How does a small protein hold on to a surface where greasy side chains sit among charged ones, spread over strands, helices and loops? It has to cover the nonpolar parts without stranding a charge away from water. That is the problem posed by our target, a bacterial peptidase A2 domain-containing protein. Every structure and binding effect described here comes from computation, and none from measurement.

The target's sequence is: MPSVNLGIDRTLGPILQAYILPTKYRIDALIKAKLPVPAAELGTFLLDTGASQTCVDPLIISKLGLTPTDFISIQTPSTNGVPAQCGTYDIGIIIGPTIAPSEVLNPILNMSYYCTLNVVEASLSHQGISGLIGRDILEQCILFYNGRVGGFTLSW

Our starting binder, with 63 residues, is: SEEEELEREMREAEKAAEEFLKKHGFLVPENGGVLVVAWRNFILLFMENEDGEVDVYVIPVAQ

The two are predicted to dock like this:
Amino acid sequence: MPSVNLGIDRTLGPILQAYILPTKYRIDALIKAKLPVPAAELGTFLLDTGASQTCVDPLIISKLGLTPTDFISIQTPSTNGVPAQCGTYDIGIIIGPTIAPSEVLNPILNMSYYCTLNVVEASLSHQGISGLIGRDILEQCILFYNGRVGGFTLSW
Amino acid sequence: SEEEELEREMREAEKAAEEFLKKHGFLVPENGGVLVVAWRNFILLFMENEDGEVDVYVIPVAQ
């Protein structure tokens, strides 16, 4: 079972790096149109069991050239009585080892988690993170949170 | 040039991915027919198409 084992950040909590990219369907469409496929964008994501839906910083979405699939109304303390509109986007996400590049192609050592999902944009860069990984992803995984040693394991 | 070097590296990655498929086949698909492998400065995506064949995509990683 592939996994990552990481330290829990003192300030941010159980964070990991993940790549954000277009969906496989958009990648296929770009190739058919002979358009360039954008480079995968690396971001820092907080594992958040309290979030029902994964969210991604708009700067990453912008770099990938994605267009919204829908808009949803989100009410915050700063928008009490006047909801803010946030875009939703279809993306691909890759979670896995971010170890130094290997000169040897070995699928057992480099197995990553991949899925496509609909995410909400959320401006989180001021908090030092690129987004939240919510239960839409976490229910596909096993999360072991070891606060006694300050580490966690995410397995898929 | 940097462009020529990237093109060379991408061709090397494509060849490595093709040799990997030839040697191992399309392994058990865990992600809806998608296998993801990180190699050097690339992400290799192996995707099953509608015809049941495996397409390979070489995705550079943003530096």

The binder presents a helix and three strands. Its strands lie against the target's Y19, I27, I94 and Y114, and its backbone hydrogen-bonds to the target's A40. Its helix reaches the target loop around L105. Each design is compared with the best so far, which we call the parent.

We begin with N41L/E48K/A62S, which is predicted to perform on par with the parent. The binder's S62 keeps the backbone hydrogen bond to the target's A40, and adds a hydrogen bond and packing with the target's E41. Position 41 of the binder gives up a faint touch on the target's P101, and position 48 stays out of contact. The new polar contact brings no net gain in this combination.

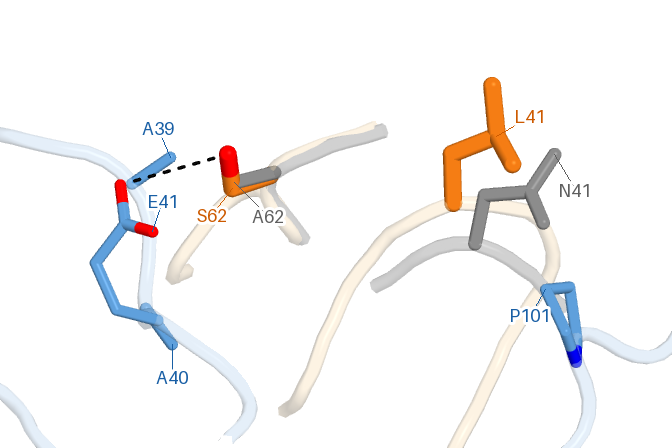
A62S and N41L near the target's A40, E41 and P101, with old side chains in gray, new ones in orange and target residues in blue. Throughout, dashed lines are the polar contacts of just the one model drawn; some don't hold up in repeat predictions, and the text doesn't count them.

A17D makes predicted binding weaker. The binder's A17, in the helix, has no steady contact with the target, yet with aspartate there the complex cannot be placed reliably. The contacts do not explain this; perhaps the charge unsettles the binder's own helix.

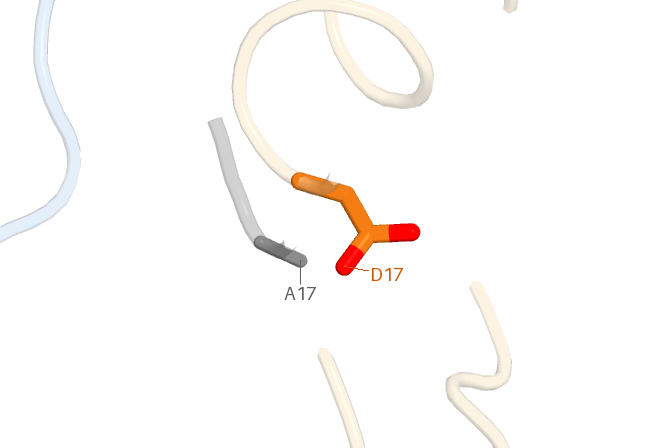
A17D, with no target residue close enough to be drawn.

The binder bearing A17V is expected to stick as well as the parent. Valine just brushes the target's L105. Taken with the aspartate, this suggests that the position accepts a small nonpolar side chain more readily than a negative charge.

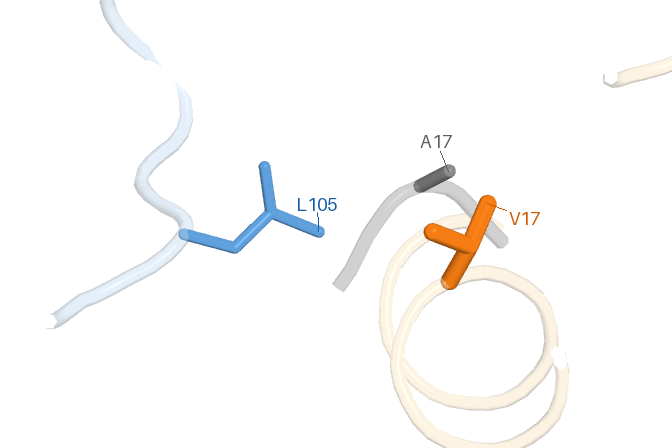
A17V beside the target's L105.

Carrying V61M, the binder should attach with equal firmness in the model. Its V61, just past the third strand, packs against the target's Y19. The flexible methionine only grazes Y19, A39, A40 and I99, apparently trading a compact fit for a diffuse one.

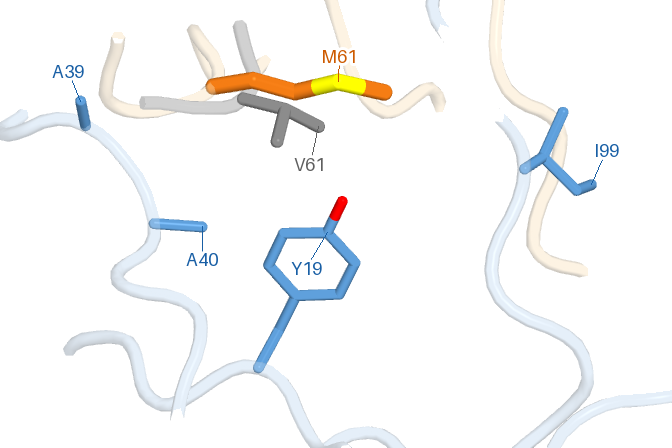
V61M among the target's Y19, A39, A40 and I99.

The binder bearing E30Y/N41D/Y57F is computed to perform like the parent. Without a hydroxyl, F57 in the third strand loses the hydrogen bond to the target's D28, but it still rests on the target's I27 and I31. Neither Y30 nor D41 finds a steady partner. The hydrogen bond looks dispensable, though the accompanying edits could mask a cost.

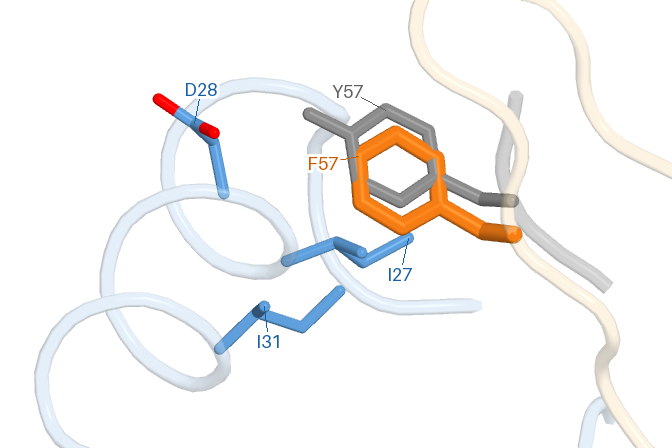
Y57F facing the target's I27, D28 and I31.

Against the target, the Y57R design is predicted to match the parent. Arginine lays its long chain on the target's I27 and I31 and forms a salt bridge with D28, while the binder's I59 slips off the target's A40. Tyrosine, phenylalanine and arginine all cover those isoleucines, so that packing may matter more than how D28 is met.

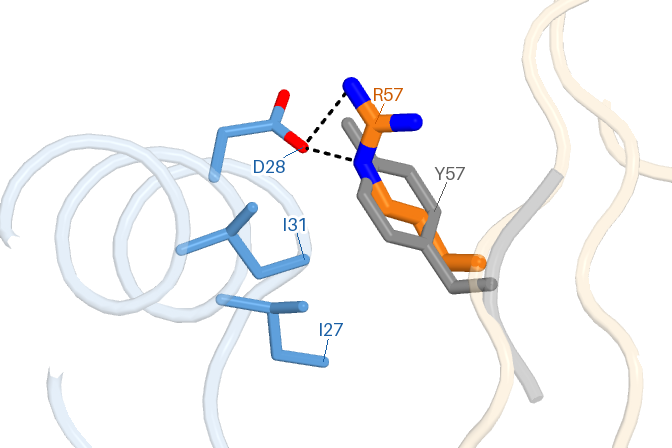
Y57R with the target's I27, D28 and I31.

N31D leaves predicted binding about the same. The binder's N31, in a loop, only skims the target's S112, Y113 and Y114, and aspartate makes no lasting contact. Little seems to depend on that touch, and the starting design remains the parent.

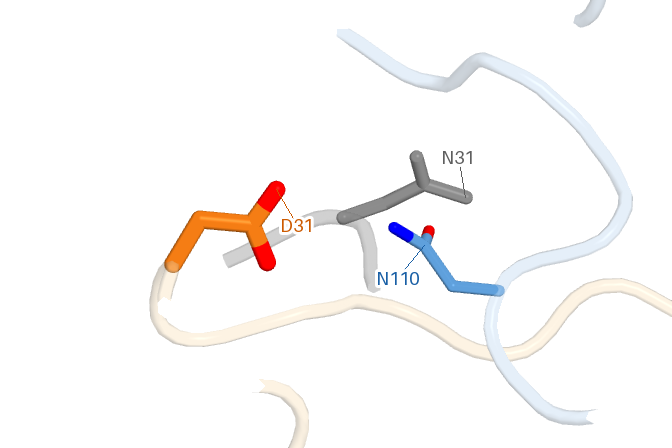
N31D near the target's N110, with the old binder laid onto the new pose.

The binder bearing A16V/F20Y/L44K is expected to stick far worse than the parent. No dependable pose emerges. In the parent, the helix residue F20 packs against the target's L105 and P107, while A16 and L44 lightly touch L105. Bringing a hydroxyl and a charge to this greasy patch could be costly, but we cannot single out an edit.

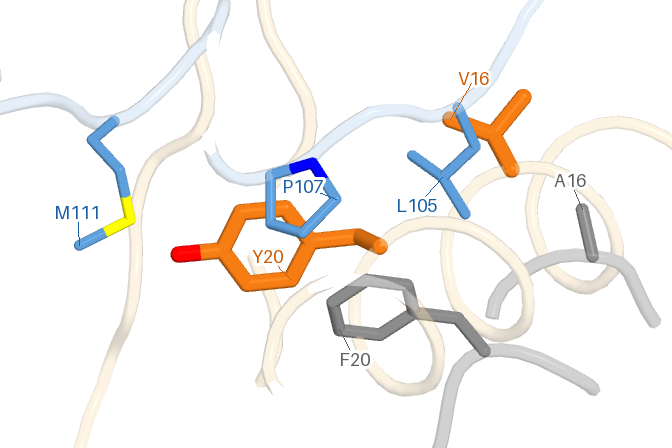
F20Y and A16V laid onto the parent's pose, near the target's L105, P107 and M111.

Carrying I59K, the binder is predicted to attach far less firmly. Its I59, in the third strand, lies on the target's A39 and A40, right beside the backbone hydrogen bond made by the binder's P60. With lysine, the model finds no convincing arrangement. Alanines offer a charge nothing in return for the water it sheds, which probably explains the loss.

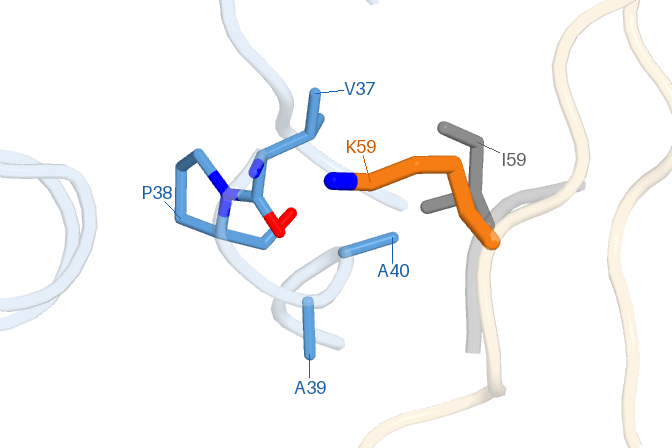
I59K laid onto the parent's pose, beside the target's V37, P38, A39 and A40.

The binder bearing L45Q underperforms the parent in the prediction. Its L45, in the second strand, sits at the edge of contact with the target's L21, I27 and I94. Glutamine instead grazes L21, K24 and Y114. Even a lightly touching leucine may be useful here, since an amide is poorly suited to such nonpolar surroundings.

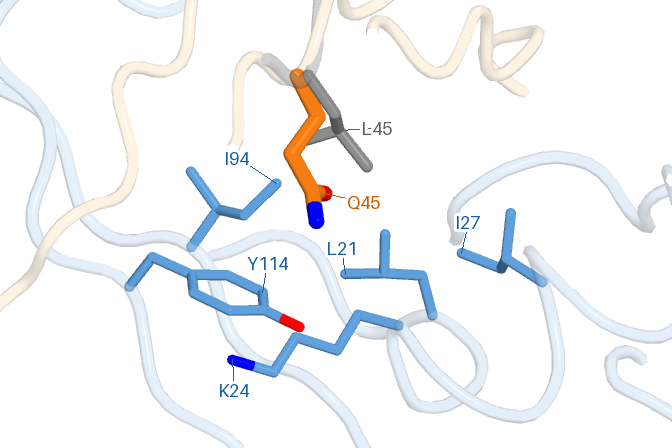
L45Q among the target's L21, K24, I27, I94 and Y114.

Against the target, the F20L/V34A/L44Q design is computed to perform far worse than the parent. It has no reliable pose. The edits remove the binder's ring from the target's L105 and P107, shorten the valine resting on the target's Y114, and make position 44 polar. Lost nonpolar coverage is a plausible cause, though we cannot apportion it.

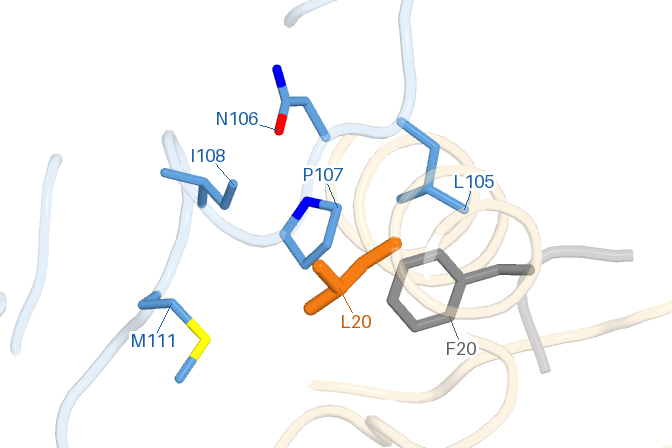
F20L laid onto the parent's pose, near the target's L105, P107 and M111.

E48R makes predicted binding stronger. Neither glutamate nor arginine at this position in the binder's second strand touches the target steadily, so the contacts give no explanation. Charge reversal might help at a distance, but lysine here, alongside other edits, brought no gain. We carry E48R forward in the new parent.

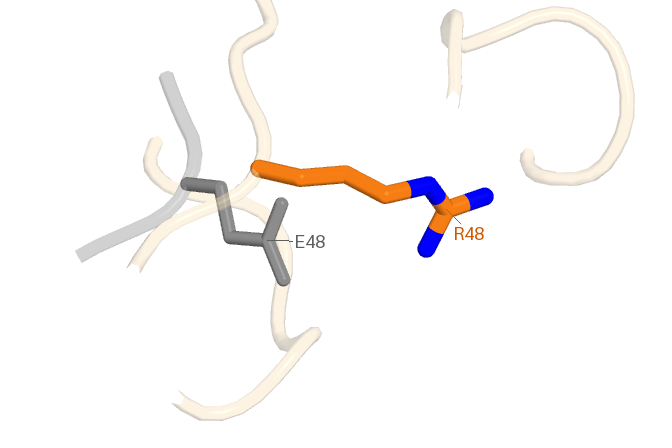
E48R, with no target residue within drawing range.

The binder bearing H24N is expected to stick as well as this new parent. Its H24, in the loop after the helix, packs against the target's P107, and asparagine lets go. That contact appears to contribute little.

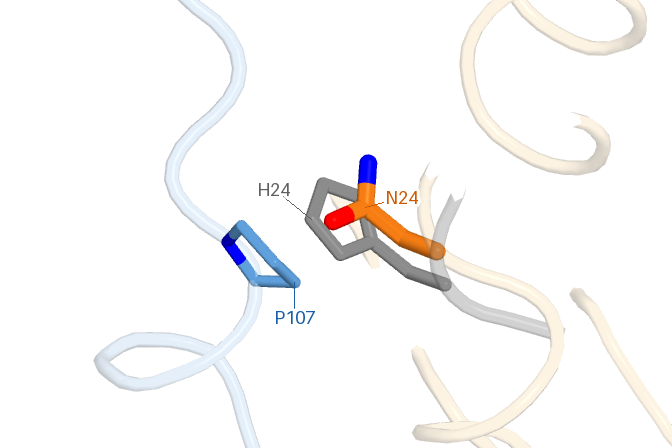
H24N near the target's P107.

Carrying A16Q/P60R/A62E, the binder is modelled as attaching with equal firmness. Its R60 packs on the target's A39 and keeps the backbone hydrogen bond to A40, just as proline does; such a bond needs no particular side chain. The binder's E62 loses its hold on the target's A40 and E41 and leans on A39, while Q16, like alanine, merely brushes the target's L105.

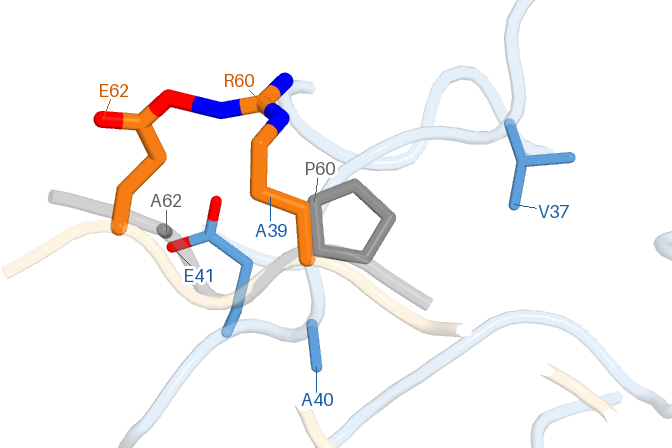
P60R and A62E alongside the target's V37, A39, A40 and E41.

The binder bearing A38F is predicted to outperform the parent. In the first strand, alanine reaches only the target's I99, whereas phenylalanine packs against Y19, I94 and I99. The ring seems to fill a nonpolar space that a methyl group leaves open. A38F joins E48R in the parent.

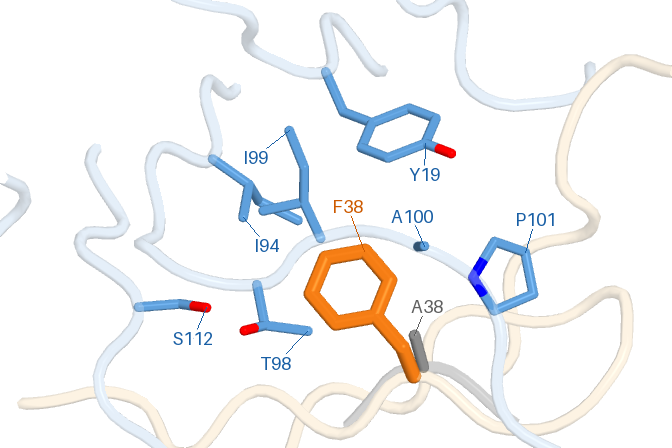
A38F among the target's Y19, I94, T98, I99 and P101.

Against the target, the R40A design is computed to do worse than the parent. The binder's R40, in the turn after the first strand, forms a salt bridge with the target's E103 and a backbone hydrogen bond with S102. Alanine keeps neither, and the binder's F20 and F38 lose the target's P107 and I94, respectively. The arginine probably helps steady this target loop.

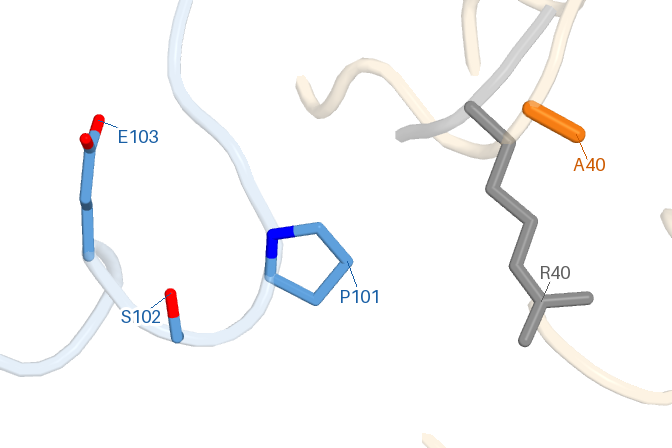
R40A by the target's P101, S102 and E103.

H24Y makes predicted binding weaker. In the current parent, the binder's H24 has no steady contact. Tyrosine reaches the target's P107, but the salt bridge between the binder's R40 and the target's E103 disappears. The new packing may be worth less than the charge pair it costs.

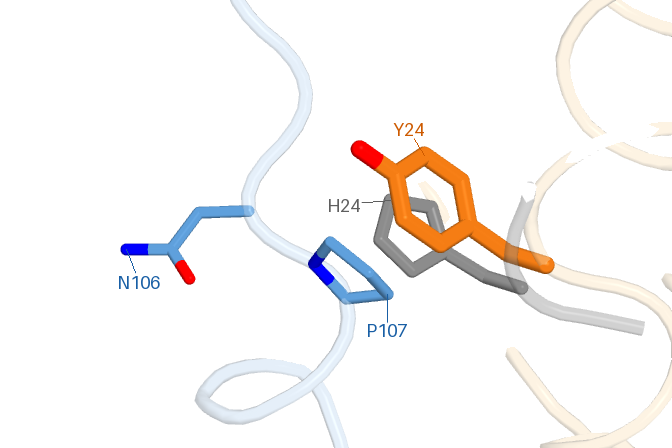
H24Y next to the target's N106 and P107.

The binder bearing H24Y/G25P/L44W is expected to stick better than the parent. This time Y24 lies on the target's L105, W44 packs against the target's P101, and P25 makes no steady contact. The binder's F20 leaves the target's P107 for P101 and V104, its L27 also gains V104, and its F38 loses packing on I94 and I99.

The target loop is thus held in a different way. Proline may stiffen the binder's loop while tryptophan supplies a broad face for the target's proline. Since H24Y alone is unfavorable, the gain appears to need one or both companions, and all three edits go forward.

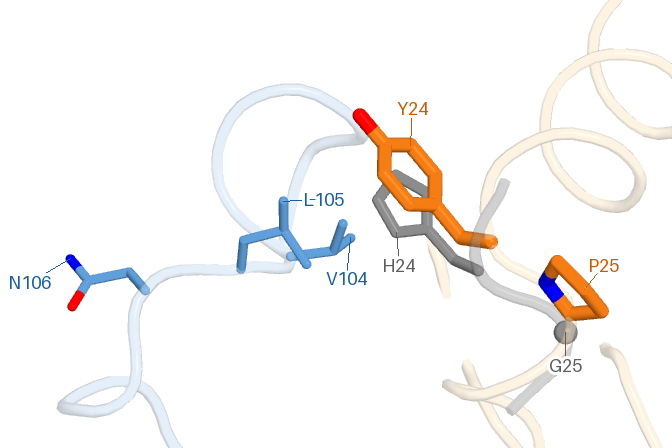
H24Y and G25P near the target's V104, L105 and N106.

Carrying Y24F/L45Y/A62L, the binder is predicted to attach far less firmly. The model cannot settle on a pose. In the parent, Y24 rests on the target's L105, L45 on Y114, and A62 on E41 with a backbone hydrogen bond to A40. Tyrosine may be too bulky or polar for position 45, which also disfavors glutamine, but either other edit could contribute.

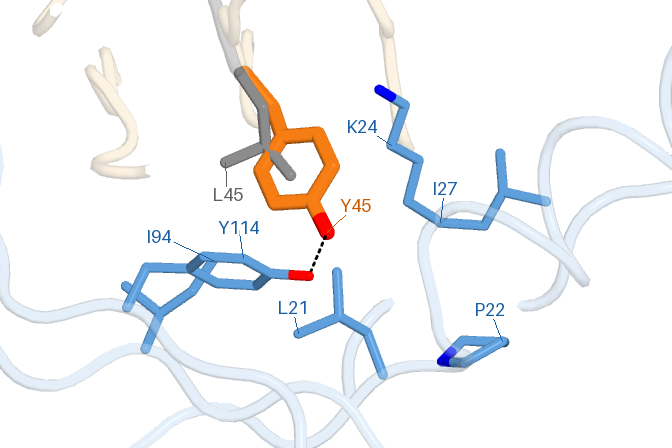
L45Y among the target's L21, K24, I27, I94 and Y114.

The best design overall is therefore H24Y/G25P/A38F/L44W/E48R, predicted to bind far better than the start, with a confidently modelled interface.

Its sequence is: SEEEELEREMREAEKAAEEFLKKYPFLVPENGGVLVVFWRNFIWLFMRNEDGEVDVYVIPVAQ

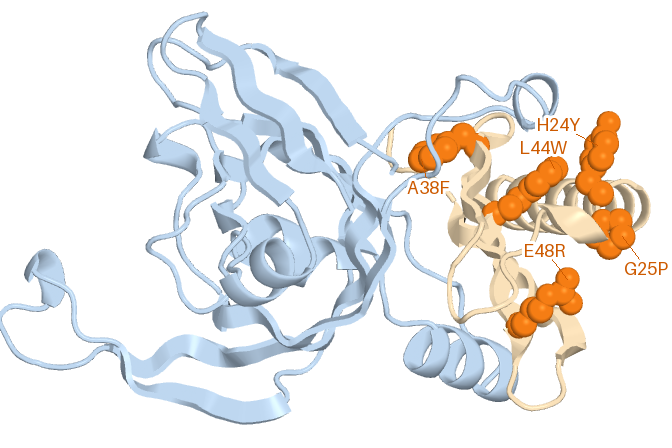
The final complex, with the target in pale blue, the binder in pale orange and side chains that differ from the start as orange spheres.

So what does this target want? The predictions favor a broad nonpolar face on the binder's strands: V34 and L45 on the target's Y114, V36 and I43 on I94, and I59 among L21, I27, V37 and A40. They favor an aromatic ring at binder position 38, which ends up against the target's Y19 and T98 with a backbone hydrogen bond to I99. The target's P101, V104 and L105 are covered by large nonpolar side chains, the binder's F20, Y24, L27, W39 and W44.

Binder position 57 accepts an aromatic ring or arginine beside the target's I27 and D28, and positions 60 and 62 supply backbone hydrogen bonds to the target's A40. Arginine is favored at binder position 48 for reasons the contacts leave open. It is also preferred to alanine at 40, although its salt bridge is not among the final contacts.

The predictions argue against lysine at binder position 59, glutamine at 45, aspartate at 17 and tyrosine at 24 on its own. More tentatively, since those edits come in groups, they discourage replacing F20, shrinking V34, enlarging L45 or putting a polar side chain at 44.